# A nanobody against a Bacillus WYL domain-containing protein

The target sequence, from a WYL domain-containing protein of an unclassified Bacillus: MNSTLLRSLKEDSLLEIIYLSEKGQVSQRRIQVLDLTEEYVRAYCFLRKTNRTFKISNILSCRISSQRYKYSG

The starting nanobody, numbered sequentially rather than by an antibody scheme: QVQLQESGGGLVQPGGSLRLSCTASESDSIIYTRGWYRQISGKERELVARIYRASSLKDYSDSVKGRFTITRDNTKNTVYLQMNSLKRGDTAVYYCNARAVEGGERVLIWGQGTQVTVSS

This is the structural model for those sequences.
Amino acid sequence: MNSTLLRSLKEDSLLEIIYLSEKGQVSQRRIQVLDLTEEYVRAYCFLRKTNRTFKISNILSCRISSQRYKYSG
Amino acid sequence: QVQLQESGGGLVQPGGSLRLSCTASESDSIIYTRGWYRQISGKERELVARIYRASSLKDYSDSVKGRFTITRDNTKNTVYLQMNSLKRGDTAVYYCNARAVEGGERVLIWGQGTQVTVSS
């Protein structure tokens, strides 16, 4: 399990990833990790505004985002 | 909008037990983290316990490890805090919270709090 993915979930930090799609396209995504398995990350993707499943082996890089969160309440 | 309702607080003697409950008005499908915090009089609100959607993952503060247990019942949209071996230093207002993605935004929701008093 990638320790940055786990830390993002535990710290409630947004994560910036570089992702290789199944079609070979590379893109940068900003995500909120929702759940982790050994092979996959379930996350809300702010670019696509939907939940996505990312294969961990296709995450080329990831880092904790310093961007501030919006909260209500 | 997600709303949280706490219950289960009260007065208990040292060494006693209480179980707090926190029920969410919406299903856990939009909530990705649930937690309990407490505010001891005169101090800032502090983490007590946290549970993630990956239900094997839980966090506890050092001061409550081994004494408190957080659990989740998804069928009732409810998170519990079982508090055993209570000490006078556990006296506080206990707040539940939830972190969710709602309407494309991350939201942090707090309950109104429930008083726990450990006395005599």
């Amino acid at each position: 399990m990638n320790s940055t993915l786990l830390r993002s979930l535990k710290e409630d930090s947004l994560l910036e990833i570089i992702y290789l799609s199944e079609k070979g396209q590379v893109s940068q995504r900003r995500i909120q990790v929702l759940d982790l398995t050994e092979e996959y990350v379930r996350a809300y993707c702010f670019l696509r505004k939907t939940n996505r499943t990312f294969k961990i082996s296709n995450i080329l890089s990831c880092r904790i985002s310093s961007q501030r969160y919006k909260y209500s309440g | 909008q997600v709303q949280l309702q706490e219950s289960g607080g009260g007065l208990v003697q040292p060494g006693g037990s209480l179980r707090l409950s926190c029920t969410a008005s919406e299903s856990d499908s939009i909530i990705y983290t649930r937690g309990w915090y407490r505010q001891i009089s005169g101090k800032e609100r502090e983490l007590v316990a946290r549970i993630y959607r990956a239900s094997s993952l839980k966090d506890y503060s050092d001061s409550v490890k081994g004494r408190f247990t957080i659990t989740r019942d998804n069928t009732k949209n409810t998170v519990y805090l079982q508090m055993n071996s209570l000490k006078r230093g556990d006296t506080a207002v206990y707040y539940c919270n939830a972190r969710a993605v709602e309407g494309g935004e991350r939201v942090l929701i707090w309950g109104q709090g429930t008083q726990v008093t450990v006395s005599s």

Every structure and binding effect here is a computed prediction, not a measurement.

## 1. Positions 53 and 101

We begin with Arg53→Asn/Val101→Ile, which is predicted to bind more tightly than the starting nanobody. In CDR2, Arg53 sits near the target's Arg42, so a neutral asparagine plausibly relieves repulsion, although it gives up most of the packing. In CDR3, Val101 reaches only the target's Tyr44, while the larger isoleucine adds Gln32 and Phe46. Either mutation could be responsible, and both enter the parent sequence, our running best.

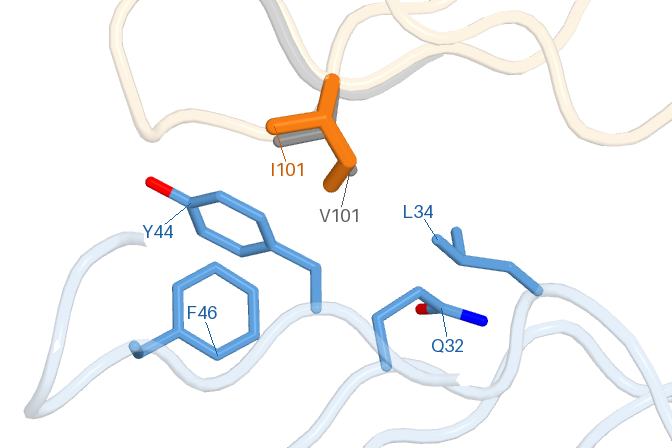
Val101→Ile beside target Gln32, Leu34, Tyr44 and Phe46, with the old side chain gray, the new one orange and the target's residues blue. The close-ups each come from a single predicted structure, whose polar contacts are dashed; the description keeps to bonds found in a majority of the models.

## 2. Positions 52 and 55

Tyr52→Asn/Ser55→Gly, both in CDR2, is far inferior by the score. In the parent sequence, Tyr52 lies against the target's Leu9 and Lys10 and hydrogen-bonds to the Lys10 backbone, while Ser55 only grazes the target. The variant yields no reliable complex, so we have no new contacts to read and cannot say which mutation matters.

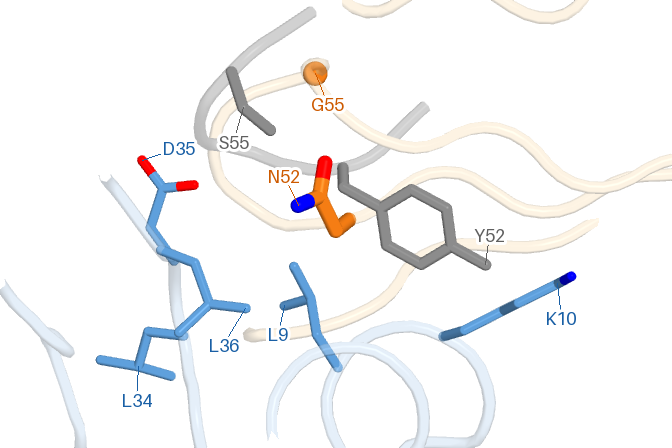
Tyr52→Asn/Ser55→Gly near target Leu9, Lys10, Leu34 and Asp35.

## 3. Positions 52 and 108

With Tyr52→Leu/Leu108→Ile, predicted binding is much weaker. Leucine at 52 keeps the target's Leu9 but loses Lys10, and the binder's Asp59 loses its salt bridge to that same lysine. In CDR3, residue 108 trades the target's Tyr71 for Tyr69 and a backbone bond to Ser72. Other hydrogen bonds form too, so the contacts don't fully explain so large a drop.

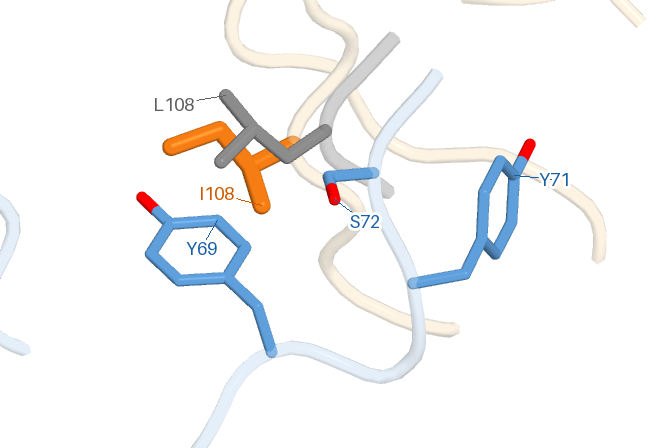
Leu108→Ile with target Tyr69, Tyr71 and Ser72.

## 4. Positions 52, 54, 57 and 106

Tyr52→Trp/Ala54→Thr/Leu57→Phe/Arg106→Leu is predicted to be severely damaging, and the nanobody cannot be placed with confidence. Look at what CDR3's Arg106 does in the parent sequence. It forms a salt bridge with the target's Asp12, hydrogen-bonds to Gln32, and lies against Leu14, Phe46 and Tyr69. Leucine cannot supply the polar part of that network. This is a likely cause, though three CDR2 side chains also grow.

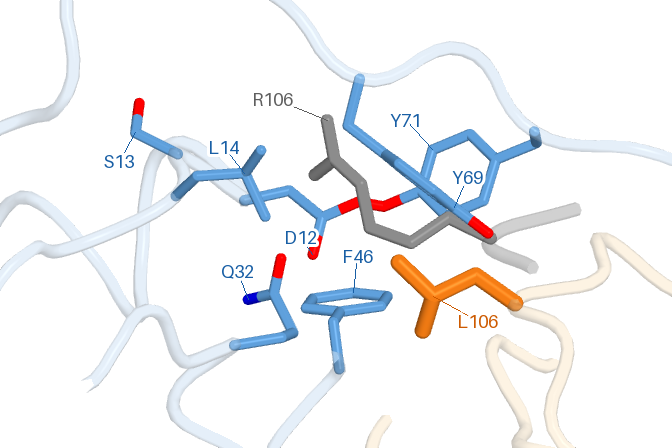
Arg106→Leu among target Asp12, Leu14, Gln32, Phe46 and Tyr69.

## 5. Positions 32, 54 and 99

Next comes Tyr32→Ser/Ala54→Val/Arg99→Lys, predicted to bind far more weakly. No dependable binding mode emerges. Two of the original residues meet the target's Asp12: Tyr32 of CDR1 through a hydrogen bond, and Arg99 of CDR3 through a salt bridge. Lysine keeps the charge but lacks arginine's flat, multi-donor tip, which may matter here. Valine also adds bulk where Ala54 meets the target's Asp35.

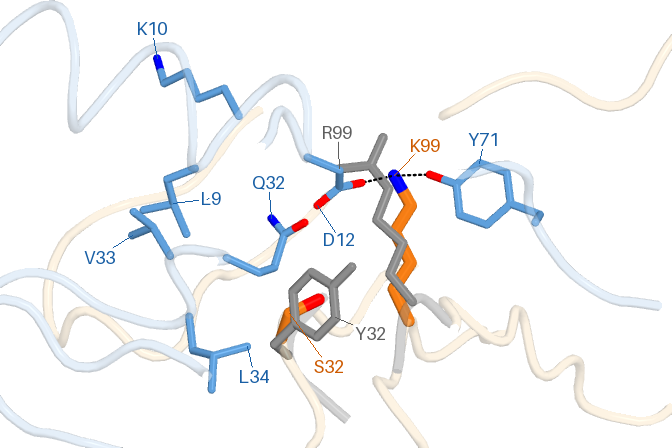
Tyr32→Ser/Arg99→Lys around target Asp12, Gln32 and Leu34.

## 6. Positions 52, 53 and 99

By the score, Tyr52→His/Asn53→Tyr/Arg99→Leu is greatly inferior. The nanobody shifts on the target. His52 retains only packing on the target's Lys10, Tyr53 settles against Leu34, and Leu99 touches Gln32 and Tyr69 instead of pairing with Asp12. The binder's Arg34 takes up a salt bridge to that aspartate, but apparently this rearrangement is a poor substitute.

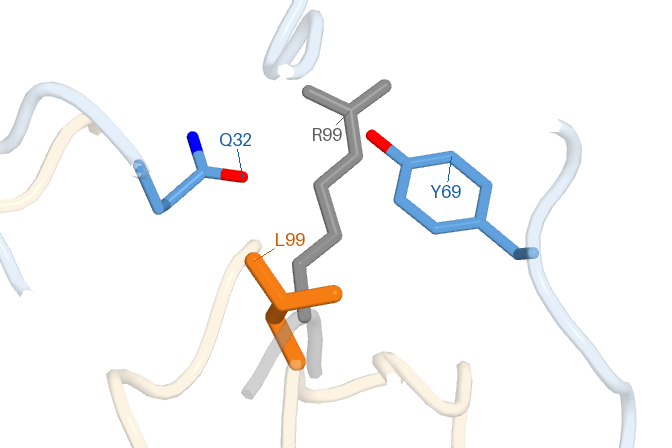
Arg99→Leu beside target Gln32 and Tyr69, with the old binder laid onto the new pose.

## 7. Positions 52 and 59

Tyr52→Thr/Asp59→Trp is predicted to be tolerated, scoring about level with the parent sequence. Threonine holds only the target's Leu9. Tryptophan gives up the salt bridge to Lys10 but covers both Leu9 and Lys10, perhaps replacing the surface the tyrosine provided. The binder's Ser55 also gains hydrogen bonds to the target's Asp35. With no net gain, we keep the parent sequence.

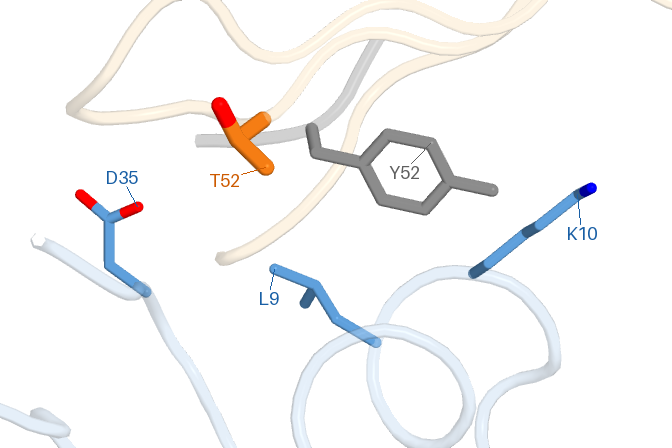
Tyr52→Thr near target Leu9, Lys10 and Asp35.

## 8. Positions 59, 99 and 106

For Asp59→Glu/Arg99→Asn/Arg106→Phe, the prediction is much weaker binding. The modeling finds no convincing placement. Glutamate preserves the charge that faces the target's Lys10, but the other two mutations remove both arginines paired with the target's Asp12. Leaving that carboxylate without its partners seems the likelier problem.

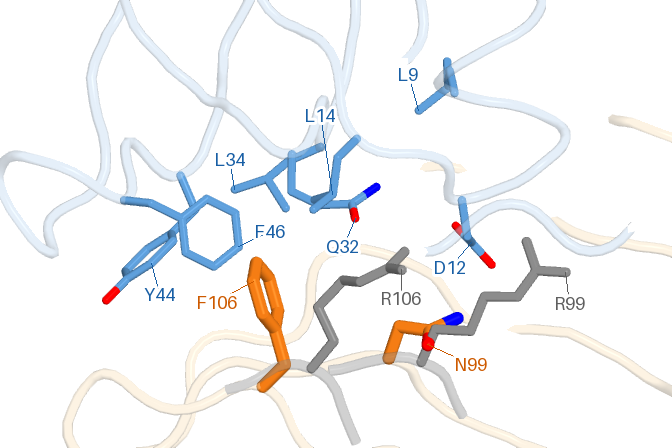
Arg99→Asn/Arg106→Phe near target Asp12, Leu14, Gln32 and Phe46.

## 9. Positions 52, 54, 104 and 108

Now take Tyr52→Asn/Ala54→Gly/Gly104→Asn/Leu108→Asp, which is superior by the score. Asn52 keeps the target's Leu9 and hydrogen-bonds to Asp35 and the Leu34 backbone, so this mutation, also present in variant 2, can work in another setting. In CDR3, Asn104 turns a glancing contact into hydrogen bonds with the target's Tyr44 and Phe46 backbone, plus packing on Phe46 and Lys49. Gly54 and Asp108 make little contact.

The target's Asp12 loses its hydrogen bond to the binder's Tyr32 but gains Thr33 and Arg50 as partners. We cannot divide the credit, and all four mutations join the parent sequence.

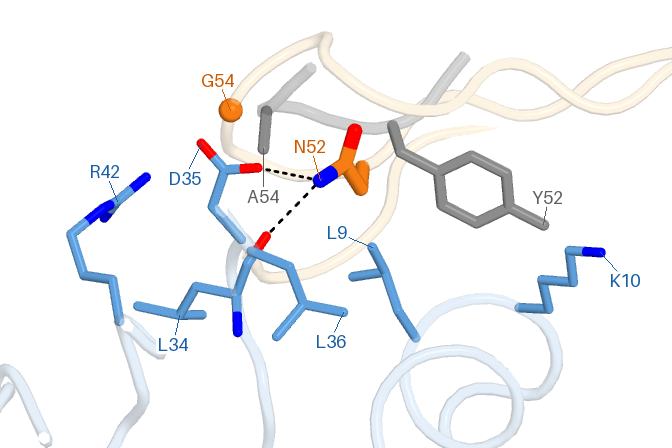
Tyr52→Asn/Ala54→Gly near target Leu9, Leu34, Asp35 and Arg42.

## 10. Positions 32 and 107

Tyr32→Val/Val107→Tyr is predicted to bind much more weakly. The nanobody adopts a different orientation. Residue 32 leaves the target's Asp12 and Gln32 for Leu9 and Lys10, and residue 107, which brushed Lys70, finds no lasting partner. The drop probably reflects this whole rearrangement more than the local fit of either side chain.

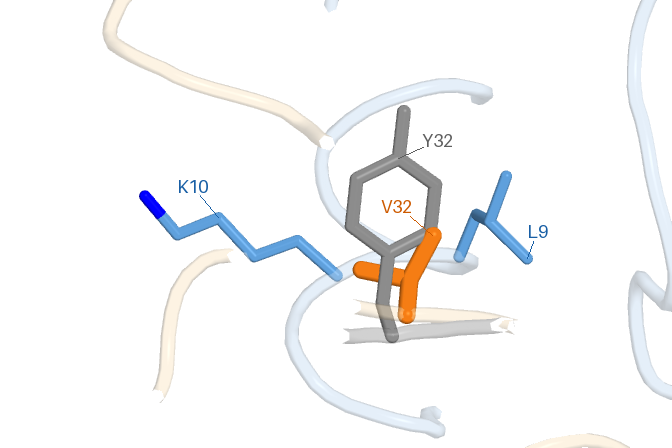
Tyr32→Val beside target Leu9 and Lys10, with the old binder laid onto the new pose.

## 11. Positions 33 and 56

The pair Thr33→Phe/Ser56→Pro is predicted to be highly damaging. Each mutation removes a hydroxyl bonded to a target aspartate: Thr33 in CDR1 to Asp12, and Ser56 in CDR2 to Asp35. Phenylalanine packs against the target's Leu9 and Asp12, proline makes no stable contact, and the binder's Asn52 also lets go of Asp35. Nonpolar surface seems a bad exchange for these hydrogen bonds.

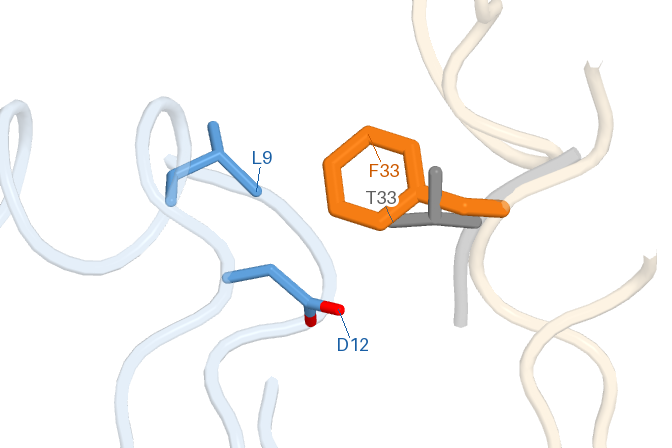
Thr33→Phe with target Leu9 and Asp12.

## 12. Positions 32, 102 and 107

Tyr32→Val/Glu102→Tyr/Val107→Tyr is predicted to be advantageous. Val32 stays on the target's Asp12 and Gln32, and Tyr107 lies against Lys70 and Ser72. The binder's Arg106 adds hydrogen bonds to the target's Tyr69 and Lys70 backbone, and framework Trp110 meets Tyr71, while Asn52 loses its hydrogen bonds.

Notice that only Glu102→Tyr separates this from variant 10. Neither side chain at 102 holds the target, so direct contacts don't explain the reversal; an effect on CDR3 shape or charge is possible. All three mutations pass into the parent sequence.

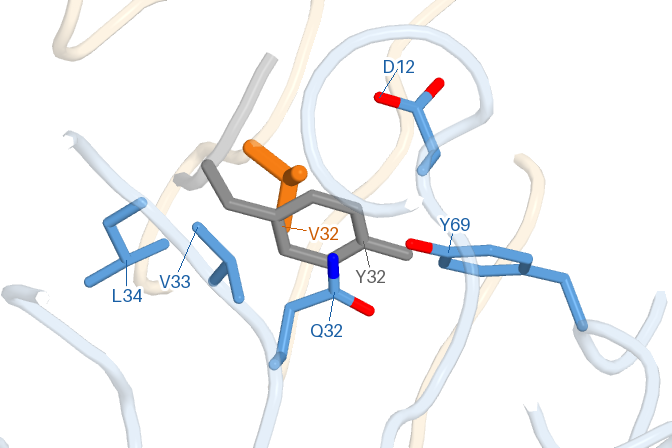
Tyr32→Val near target Asp12, Gln32 and Leu34.

## 13. Positions 30 and 55

Predicted binding is far weaker for Ile30→Phe/Ser55→Pro. No trustworthy complex results. Ile30 of CDR1 rests against the target's Leu34 and Tyr44, where a ring may be too bulky. Ser55 hardly meets the target, but proline restricts the backbone and could distort CDR2.

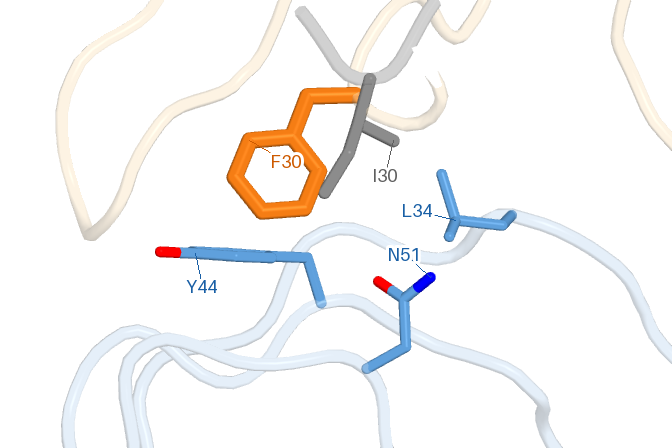
Ile30→Phe near target Leu34, Tyr44 and Asn51, with the variant laid onto the earlier design's pose.

## 14. Positions 30, 33, 50 and 105

Ile30→Leu/Thr33→Arg/Arg50→Thr/Glu105→Arg proves far inferior by the score. Its placement is uncertain, so we reason from the parent sequence. The target's Asp12 loses both the Thr33 hydroxyl and the Arg50 salt bridge, and an arginine at 33 evidently doesn't rescue the variant. Glu105 pairs with the target's Lys70, so reversing its charge could turn attraction into repulsion.

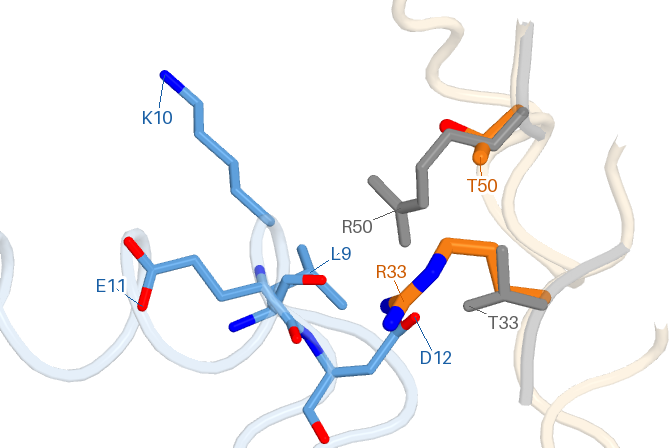
Thr33→Arg/Arg50→Thr near target Lys10 and Asp12, with the variant laid onto the earlier design's pose.

## 15. Positions 29 and 31

Ser29→Ala/Ile31→Tyr leaves predicted binding essentially unchanged. Neither CDR1 position makes a persistent contact before or after, which probably explains the tolerance. Elsewhere the binder gains contacts with the target's Leu34 and loses some packing on Phe46. The parent sequence stays as it is.

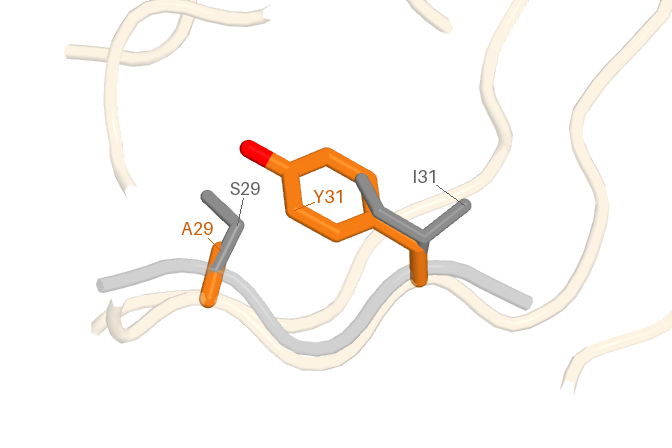
Ser29→Ala/Ile31→Tyr, with no target residue close enough to be drawn.

## 16. Positions 28, 32, 54 and 55

We turn to Asp28→Asn/Val32→Tyr/Gly54→Ala/Ser55→Gly, predicted to be very damaging. The restored Tyr32 and Ala54 regain packing on the target's Leu34 and Asp35, respectively, while Asn28 and Gly55 make no lasting contact. Over in CDR3, Glu105 loses its salt bridge to the target's Lys70, and Asp108 its backbone bond to Ser72. Those distant losses may matter, but local contacts don't account for the result.

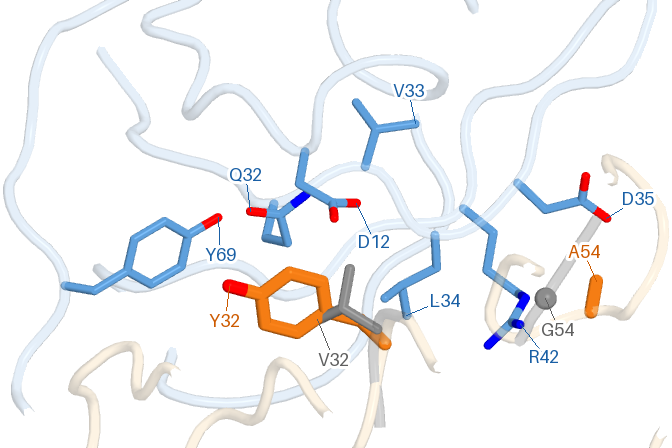
Val32→Tyr/Gly54→Ala near target Asp12, Gln32, Leu34 and Asp35.

## 17. Positions 52, 55, 106 and 109

Asn52→Gln/Ser55→Thr/Arg106→Lys/Ile109→Pro is predicted to bind far more weakly, with no credible docking arrangement. Of the four original residues, only Arg106 is heavily engaged, hydrogen-bonding to the target's Gln32 and Tyr69 and the backbones of Asp12 and Gln67. Lysine probably cannot span that network. Proline at 109 might also disturb the neighboring backbone bonds to the target.

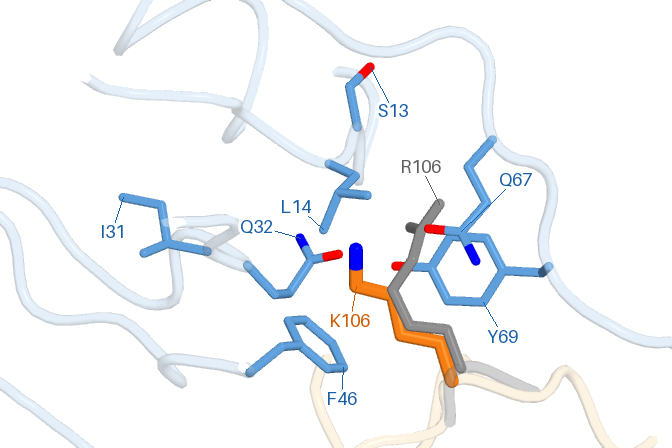
Arg106→Lys among target Leu14, Gln32, Phe46, Gln67 and Tyr69, with the variant laid onto the earlier design's pose.

## 18. Positions 30, 50, 99 and 106

The score rates Ile30→Val/Arg50→Lys/Arg99→Gln/Arg106→Trp as greatly inferior. The modeled complex is unreliable. All three arginines around the target's Asp12 change at once, and only Lys50 keeps a positive charge. Tryptophan offers bulk at 106 but just one side-chain hydrogen-bond donor, so lost polar contacts are a reasonable explanation.

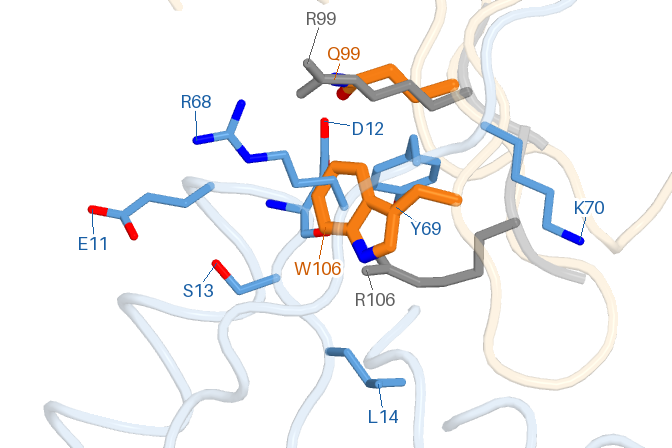
Arg99→Gln/Arg106→Trp near target Asp12, Leu14 and Tyr69, with the variant laid onto the earlier design's pose.

## 19. Positions 32, 52, 99 and 108

Val32→Ser/Asn52→Leu/Arg99→Phe/Asp108→Trp is expected to bind much more weakly. The nanobody has no well-defined position on the target. Phenylalanine cannot replace Arg99's salt bridge to the target's Asp12, and serine offers less packing surface than Val32. Tryptophan may also crowd the spot where Asp108 pairs, backbone to backbone, with the target's Lys70 and Ser72.

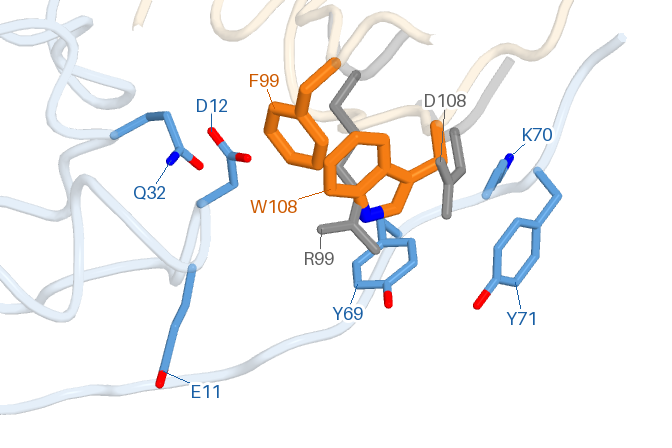
Arg99→Phe/Asp108→Trp near target Asp12, Tyr69, Lys70 and Tyr71.

## What the predictions favor

The best design is variant 12, which carries the mutations of variants 1 and 9 as well as its own. It is predicted to bind far more tightly than the starting nanobody, with a confidently modeled interface.

Its sequence: QVQLQESGGGLVQPGGSLRLSCTASESDSIIVTRGWYRQISGKERELVARINNGSSLKDYSDSVKGRFTITRDNTKNTVYLQMNSLKRGDTAVYYCNARAIYGNERYDIWGQGTQVTVSS

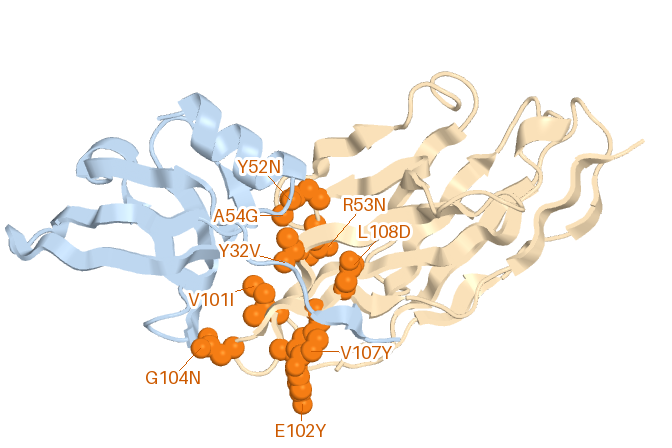
The whole final complex, with the target pale blue, the binder pale orange and the side chains that differ from the start as orange spheres.

So what does this target want? Above all, the predictions favor polar partners for its Asp12: a hydroxyl at binder position 33, arginines at 50 and 99, and Arg106 reaching its backbone and the surrounding residues. Every variant replacing one of these scores far lower, although each carries other mutations too.

Around that center, the favored design places medium-sized aliphatic side chains, Ile30, Val32 and Ile101, against the target's Gln32, Leu34, Tyr44 and Phe46, with Asn104 adding hydrogen bonds at the edge. Along the target's C-terminal stretch, Glu105 pairs with Lys70, Tyr107 and Trp110 provide aromatic packing, and residues 106, 108 and 110 make backbone bonds. Tyr102 matters in this combination despite making no steady contact, whereas binder positions 29 and 31 appear permissive and 52 depends on its neighbors.

The predictions argue against stripping charge or hydrogen bonds from around the target's Asp12, or assuming that lysine can stand in for arginine there. More tentatively, avoid positive charges facing the target's Arg42 or Lys70, prolines in the contacting loops, and changes to the binder's Ser55, which appear only in much lower-scoring variants.